Fitting a minibinder to a YbhB/YbcL family protein

A site built largely from loops asks its partner to cover exposed hydrocarbon while accommodating nearby charges and backbone groups. Here such a site belongs to a YbhB/YbcL family Raf kinase inhibitor-like protein from the Asgard group, and the partner is a helical minibinder of 64 residues. All structures and outcomes are computed, with nothing measured in a laboratory.

Target: MGKLKLTSPAFKNNGDMPKKHTCQGDEISPPLKISGVPKNAVSLVLIMTDPDVPIPKMVFAHWVICHMDPNTKSIKEGSSLENAIVGRNGAFQNKYMGPCPPWGKHRYVFKLYALDEKLPLDRKSRKTKVLKLMKGHIIEETELIGLYEKIKDKK

Starting binder: MEVDEEELINFLEFLYNRSGGTPEDLIKIIRELLREDDIDDEEVDFYAEIFHPLFYKFAREEEQ

In silico complex, binder last:
Amino acid sequence: MGKLKLTSPAFKNNGDMPKKHTCQGDEISPPLKISGVPKNAVSLVLIMTDPDVPIPKMVFAHWVICHMDPNTKSIKEGSSLENAIVGRNGAFQNKYMGPCPPWGKHRYVFKLYALDEKLPLDRKSRKTKVLKLMKGHIIEETELIGLYEKIKDKK
Amino acid sequence: MEVDEEELINFLEFLYNRSGGTPEDLIKIIRELLREDDIDDEEVDFYAEIFHPLFYKFAREEEQ
């Protein structure tokens, strides 16, 4: 069992994500806490996905962060991530995309990877390229899952 | 497995509104996304045939 941990002060693992971080609120990125990074890690990668989109087999990327400093202990709410590379999400934008499930309660999976090298990634990199290049370089990984279902106005 | 048509339409409209591209740009993007998740070519073509007219419908609605 590895020691790498990813948590959020805003929601518990498998808990509901606050509206603030979703399309129904300010749509700002949640705060995250990182601990237990292996001493031989050279960089970190964070990928947030929705595996529950209504296209079978598709896993939609909401946030792609590469080249994070392995000494990173927290990502603040709404962070600009200026010392890392924010790749392209599933809508091909270089930013956080908040939960906006069209129907039902979806899982939003934040996967954190500790890598033994700094991969040749840039702002055009998307989820699948990042996953492919990480193959063979992952020292440890962990996950945090948030849940969200759109809040309806009707009673 | 069957895809709920209404859920699919809502997801595609969400993607259209967030992407900022033309309908043709989005159809190319969605094909790439599907292939990246190992959806086979027959399924990709099936989804593309459904998605193509929907993206143009969303574009017309945006213009009024």
């Amino acid at each position: 069992m590895g020691k790498l941990k990813l948590t959020s002060p805003a929601f518990k693992n498998n808990g509901d994500m606050p509206k603030k971080h979703t399309c129904q609120g300010d749509e700002i990125s949640p705060p995250l806490k990182i601990s237990g990074v292996p001493k031989n890690a050279v960089s970190l990668v964070l990928i947030m996905t929705d595996p529950d989109v209504p296209i079978p087999k598709m896993v939609f990327a909401h946030w792609v962060i590469c080249h994070m400093d392995p000494n990173t202990k927290s990502i603040k709410e709404g962070s600009s991530l200026e010392n890392a590379i924010v790749g392209r999400n599933g809508a091909f934008q270089n930013k956080y995309m908040g939960p906006c499930p069209p129907w039902g309660k979806h899982r939003y999976v934040f996967k954190l990877y500790a890598l033994d090298e700094k991969l040749p990634l840039d702002r055009k990199s998307r989820k699948t390229k990042v996953l492919k290049l990480m193959k063979g370089h992952i020292i440890e990984e962990t996950e945090l899952i948030g849940l969200y279902e759109k809040i309806k106005d009707k009673k | 497995m069957e895809v709920d048509e209404e859920e699919l339409i809502n997801f595609l409209e969400f993607l259209y509104n967030r992407s900022g591209g033309t309908p043709e740009d989005l159809i190319k993007i969605i094909r790439e996304l599907l292939r990246e998740d190992d959806i086979d070519d027959e399924e990709v073509d099936f989804y593309a045939e459904i998605f193509h007219p929907l993206f143009y419908k969303f574009a017309r609605e945006e213009e009024q």

The binder's first helix lays Phe11 against target Val53, Pro54, Ile55, Met58 and Phe60. Its second brings acidic side chains to target Arg126 and Lys127, and its third meets target Ile55 and Lys57. Each step modifies the best design so far, called the parent.

The first step makes S19M and E36D, and the predicted verdict is an improved binder. In helix 1, Ser19 only grazes target Ala91, whereas the longer, nonpolar methionine rests against it. In helix 2, Asp36 keeps the salt bridge to target Arg126, and its hydrogen bond to target Thr128 now involves backbone. Either edit could be responsible, and both are kept.

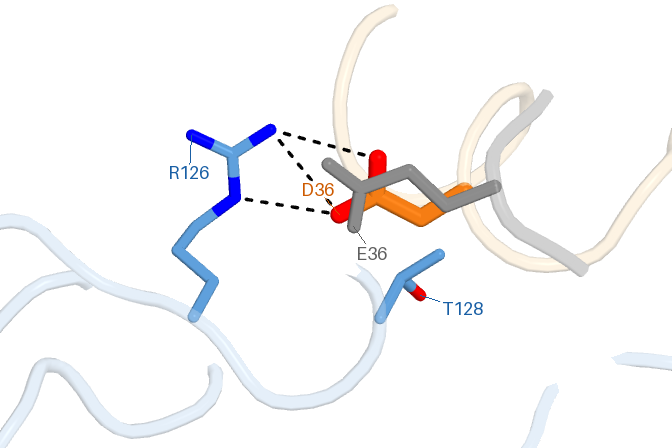
E36D is shown beside target Arg126 and Thr128, with the old side chain gray, the new one orange and target residues blue. These views use one predicted model apiece and draw its polar contacts as dashes; only those that persist from model to model count as bonds in the text.

L8Y and Y47M, placed in the parent, shift predicted binding very unfavorably. The original residues meet target Ile55 from helices 1 and 3. Their replacements may spoil that fit, but the variant has no reliable modelled placement, and the parent stands.

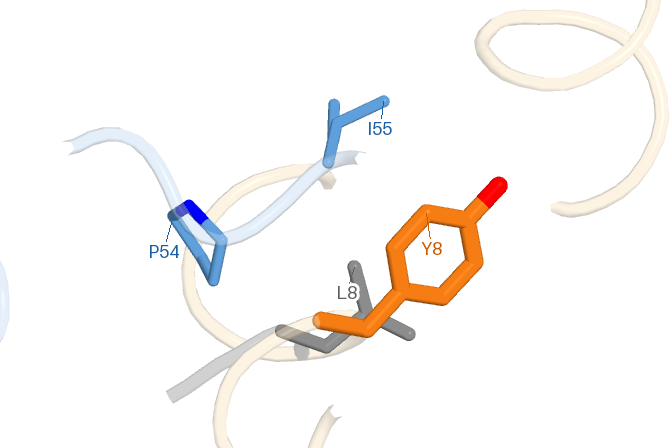
L8Y is shown with target Pro54 and Ile55.

The pair L8W and L34V is predicted to be strongly unfavorable for binding. Tryptophan adds bulk beside target Ile55, while valine shortens the helix 2 side chain touching target Met58. Crowding and lost reach are plausible, though no dependable complex confirms either.

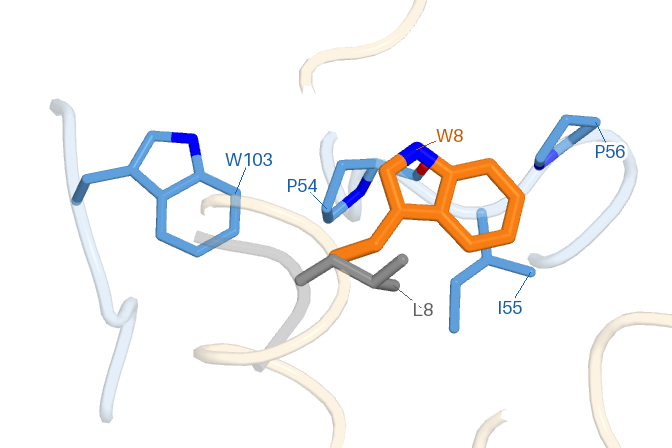
L8W is shown with target Pro54, Ile55, Pro56 and Trp103.

Computationally, the binder carrying I30M and L34M binds better than the parent. In helix 2, position 30 previously has no steady contact and now brushes target Ile55 and Met58, while position 34 touches Met58 more lightly than before. Flexible methionines may settle more easily here, but these faint contacts do not explain the gain. Both edits carry forward.

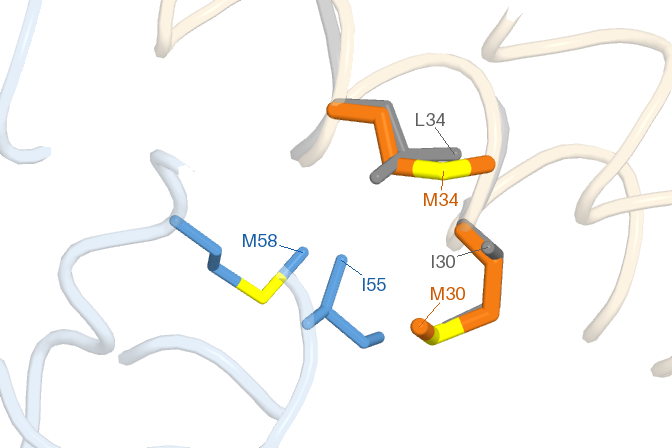
L34M and I30M are shown with target Ile55 and Met58.

Binding is next evaluated for F14I and E32T, which hurt it severely in the prediction. The edits remove a helix 1 ring lying on target Met97 and Cys100, and a helix 2 carboxylate paired with target Arg126. No trustworthy arrangement emerges, and neither edit is kept.

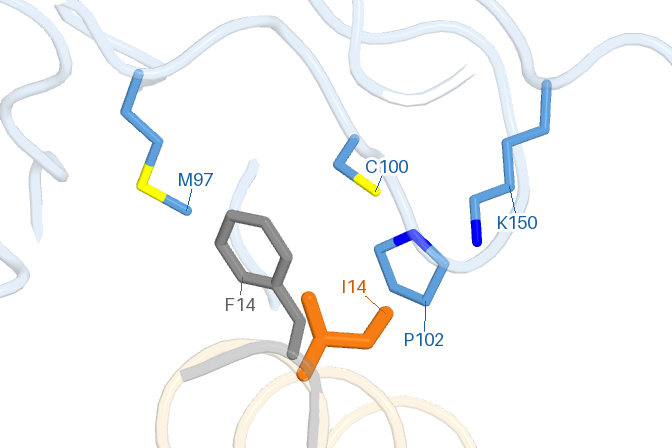
F14I is shown with target Met97, Cys100, Pro102 and Lys150.

For F14I with R35E, the computed verdict is an impaired binder. The smaller Ile14 retains target Cys100 but loses Met97, while position 35 makes no steady contact in either form. The binder shifts, and its Glu32 trades target Arg126 for Arg88. The recurrence of F14I suggests that the ring matters, although the charge reversal may contribute.

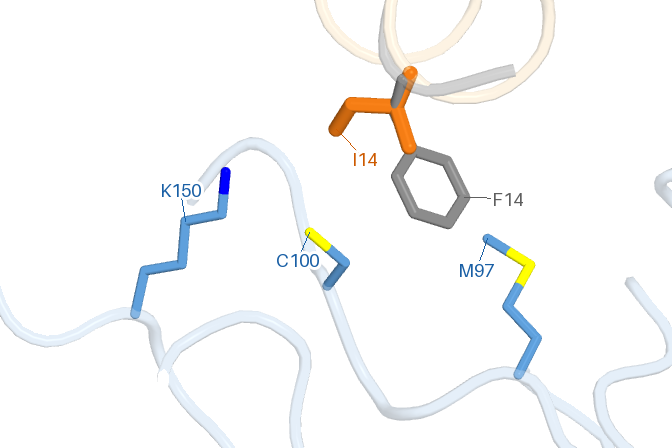
F14I is shown with target Met97, Cys100 and Lys150.

Introducing E32T and Y56D into the parent moves predicted binding sharply downward, leaving the docking uncertain. Threonine again cannot supply the salt bridge to target Arg126. Binder Tyr56, in helix 3, has no lasting target contact, so any cost of replacing it is probably indirect.

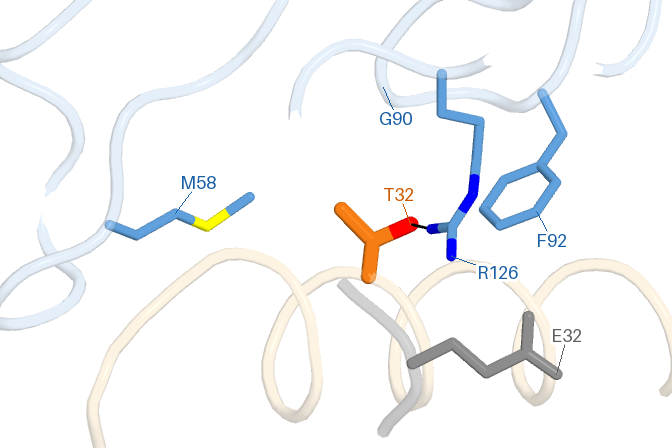
E32T is shown with target Met58, Gly90, Phe92 and Arg126.

E43L with F51W is highly unfavorable for modelled binding. In helix 3, leucine removes the charge paired with target Lys57, and tryptophan enlarges the ring against target Ile55. Either could disturb the fit, but the new contacts cannot be reliably assigned.

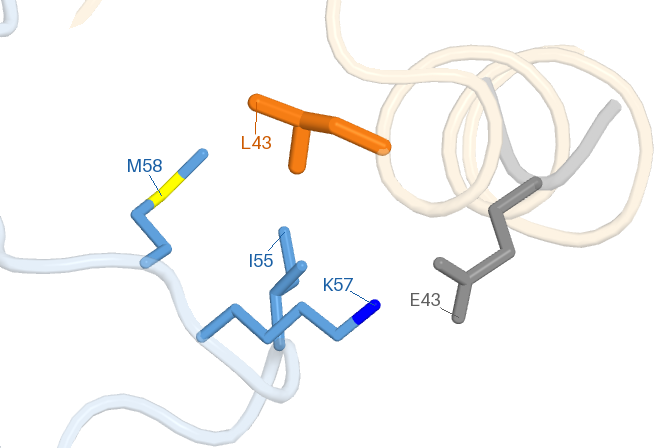
E43L is shown with target Ile55, Lys57 and Met58, with the variant laid onto the parent's pose.

By computation, the binder with L8I and L33R binds far less well than the parent. Ile8 gives up target Ile55 and merely skims Pro54. Arg33, in helix 2, retains target Gly90 and Phe92 and adds Met58, but neighboring Glu32 loses its bridge to target Arg126. Extra contact may be poor compensation for putting a charge in nonpolar surroundings.

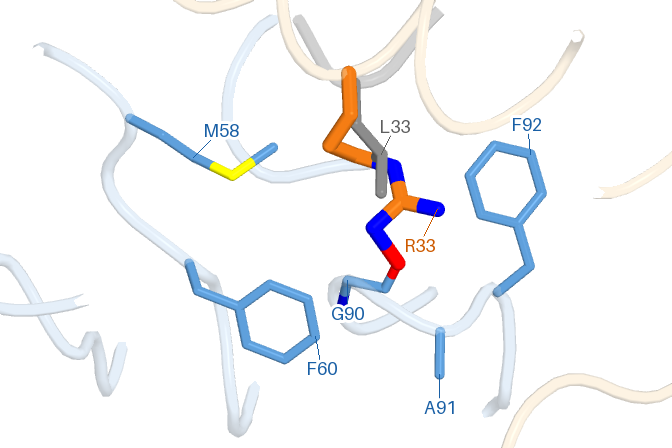
L33R is shown with target Met58, Phe60, Gly90, Ala91 and Phe92.

The next step evaluates L15I and E32P, which greatly hurt expected binding and yield no credible complex. Isoleucine alters the branching of a helix 1 residue resting on target Phe60. Proline removes the acid facing target Arg126 and, lacking an amide hydrogen, may also distort helix 2.

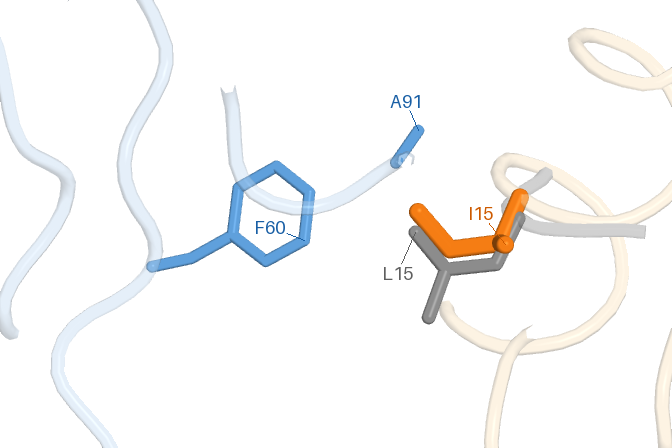
L15I is shown with target Phe60 and Ala91.

L15Q and R18S together give a predicted verdict of impaired binding. Gln15 stays on target Phe60 and adds a hydrogen bond to the backbone of Gly90. Ser18, a turn further along, keeps a backbone hydrogen bond with target Gln93 but loses the salt bridge to Glu27. That loss may outweigh the new bond, and the parent remains.

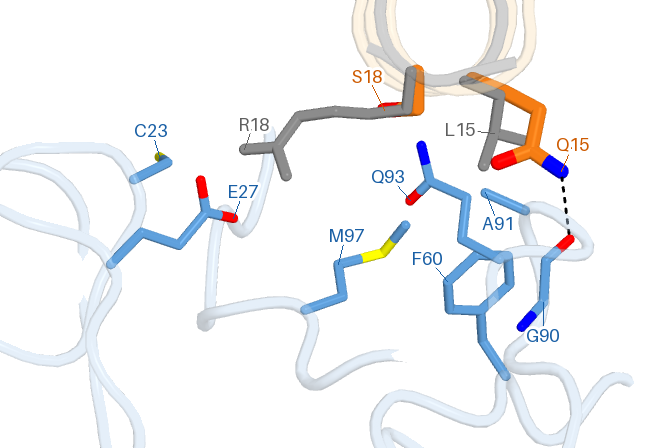
R18S and L15Q are shown with target Cys23, Glu27, Phe60, Gly90, Ala91, Gln93 and Met97.

E7A and I29A, placed in the parent, shift predicted binding favorably. Ala7, in helix 1, keeps target Pro54 and Trp103 while releasing Pro102. Ala29, in helix 2, still meets target Phe92, which binder Met19 now reaches too. Removing a charge beside nonpolar rings may help, as may making room around Phe92. Both edits are retained.

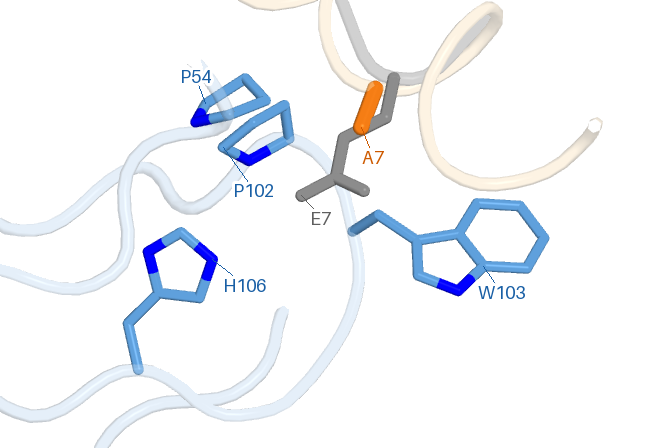
E7A is shown with target Pro54, Pro102, Trp103 and His106.

R18K with F51L is computed to be very unfavorable for binding. Lys18 preserves the links to target Glu27 and Gln93 and adds contact with Met97, whereas Leu51 no longer holds target Ile55. The missing ring is the more visible explanation, although lysine may also substitute imperfectly for arginine.

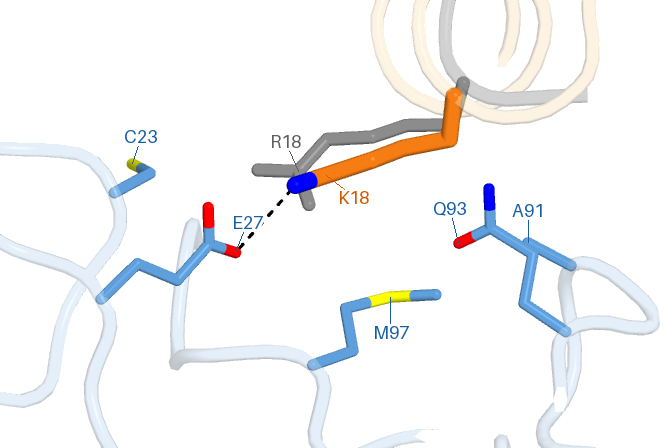
R18K is shown with target Cys23, Glu27, Ala91, Gln93 and Met97.

In the calculation, the binder carrying A7L and F11Y binds much worse than the parent. Leu7 touches the same target residues as alanine. Tyr11 keeps target Val53, Pro54 and Ile55 but loses Met58, Phe60 and Pro102, suggesting that this hydrophobic patch accommodates a hydroxyl poorly. The added bulk at position 7 may share the blame.

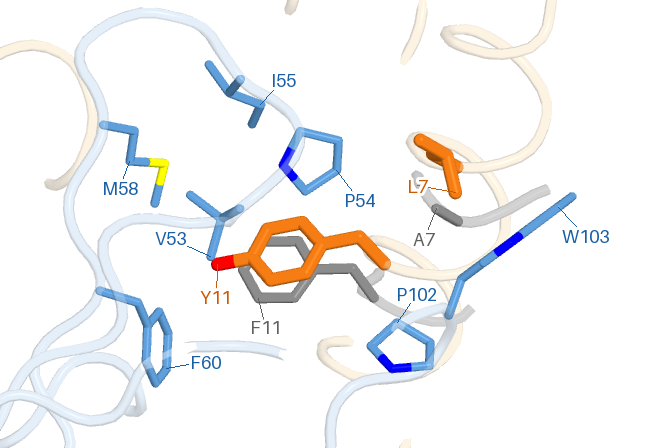
F11Y and A7L are shown with target Val53, Pro54, Ile55, Met58, Phe60, Pro102 and Trp103.

Binding is then evaluated for F11N and F51I, which are predicted to hurt it badly. Small, polar asparagine replaces the ring spanning the target's hydrophobic patch, and isoleucine replaces another beside target Ile55. Lost nonpolar coverage is a likely cause, though the variant's placement is unresolved.

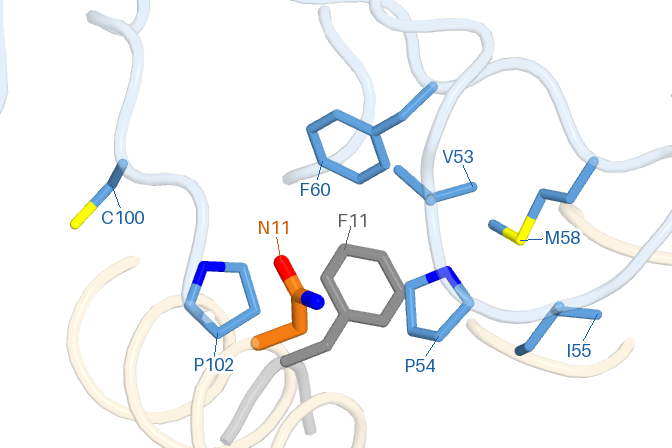
F11N is shown with target Val53, Pro54, Ile55, Met58, Phe60, Cys100 and Pro102.

For D37Y and Y47G, the modelled verdict is a greatly impaired binder with no settled position. In the parent, Asp37 of helix 2 touches target Met58, bonds to the backbone of Val59 and pairs with Lys127, while binder Tyr47 covers target Ile55 and Pro56. Losing either the charge or that cover could be costly.

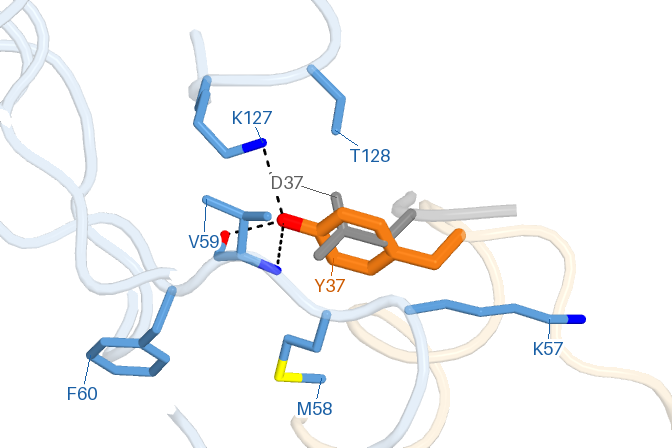
D37Y is shown with target Lys57, Met58, Val59, Phe60, Lys127 and Thr128.

Adding D4N and L15M to the parent shifts expected binding favorably. In the binder's opening loop, Asp4 scarcely reaches target Pro54, whereas neutral Asn4 lies against target Trp103. Met15 maintains leucine's contact with target Phe60. Shedding a charge or gaining a more adaptable side chain could explain the result, and both edits are kept.

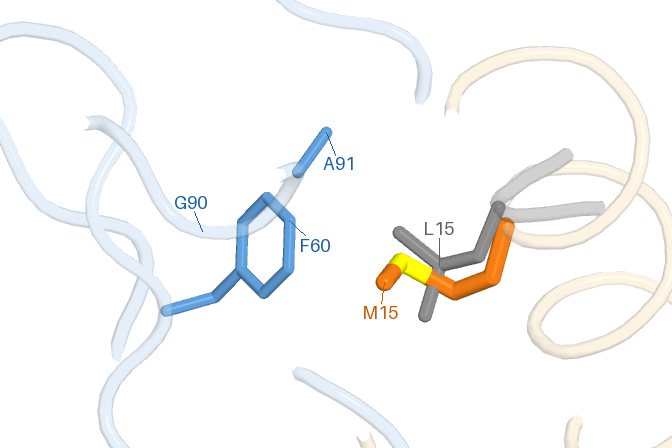
L15M is shown with target Phe60, Gly90 and Ala91.

The best design combines D4N, E7A, L15M, S19M, I29A, I30M, L34M and E36D. It is predicted to bind far better than the starting binder, with a confidently modelled interface.

Final binder: MEVNEEALINFLEFMYNRMGGTPEDLIKAMRELMRDDDIDDEEVDFYAEIFHPLFYKFAREEEQ

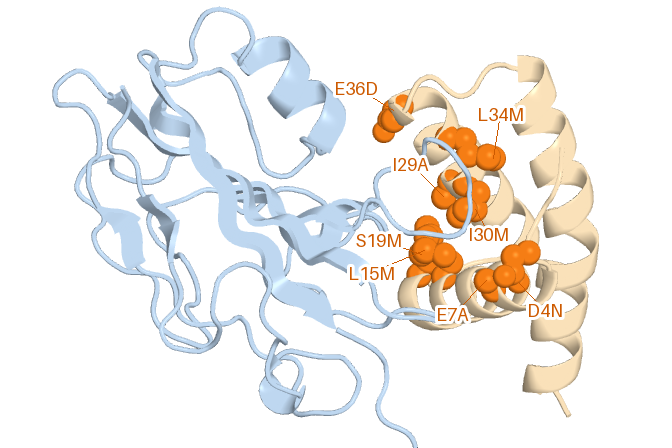
The final complex shows the target in pale blue and the binder in pale orange, with side chains that differ from the start as orange spheres.

Because the edits come in pairs, preferences at single positions remain inferences. The predictions favor a hydrophobic center, with binder Phe11 across the patch around target Ile55 and Phe60, binder Phe14 on target Met97 and Cys100, and binder Leu8, Tyr47 and Phe51 surrounding target Ile55. Nearby, they favor flexible methionines at binder positions 15, 19, 30 and 34, small alanines at 7 and 29, leucine at 33 and neutral asparagine at 4.

Around this center, the predictions favor complementary charges: binder Arg18 for target Glu27, binder Glu32 and Asp36 for target Arg126, binder Asp37 for target Lys127, and binder Glu43 for target Lys57. They argue against removing those charges, shrinking the interface rings, reshaping binder Leu8, adding polarity at position 11 or placing a positive charge at 33.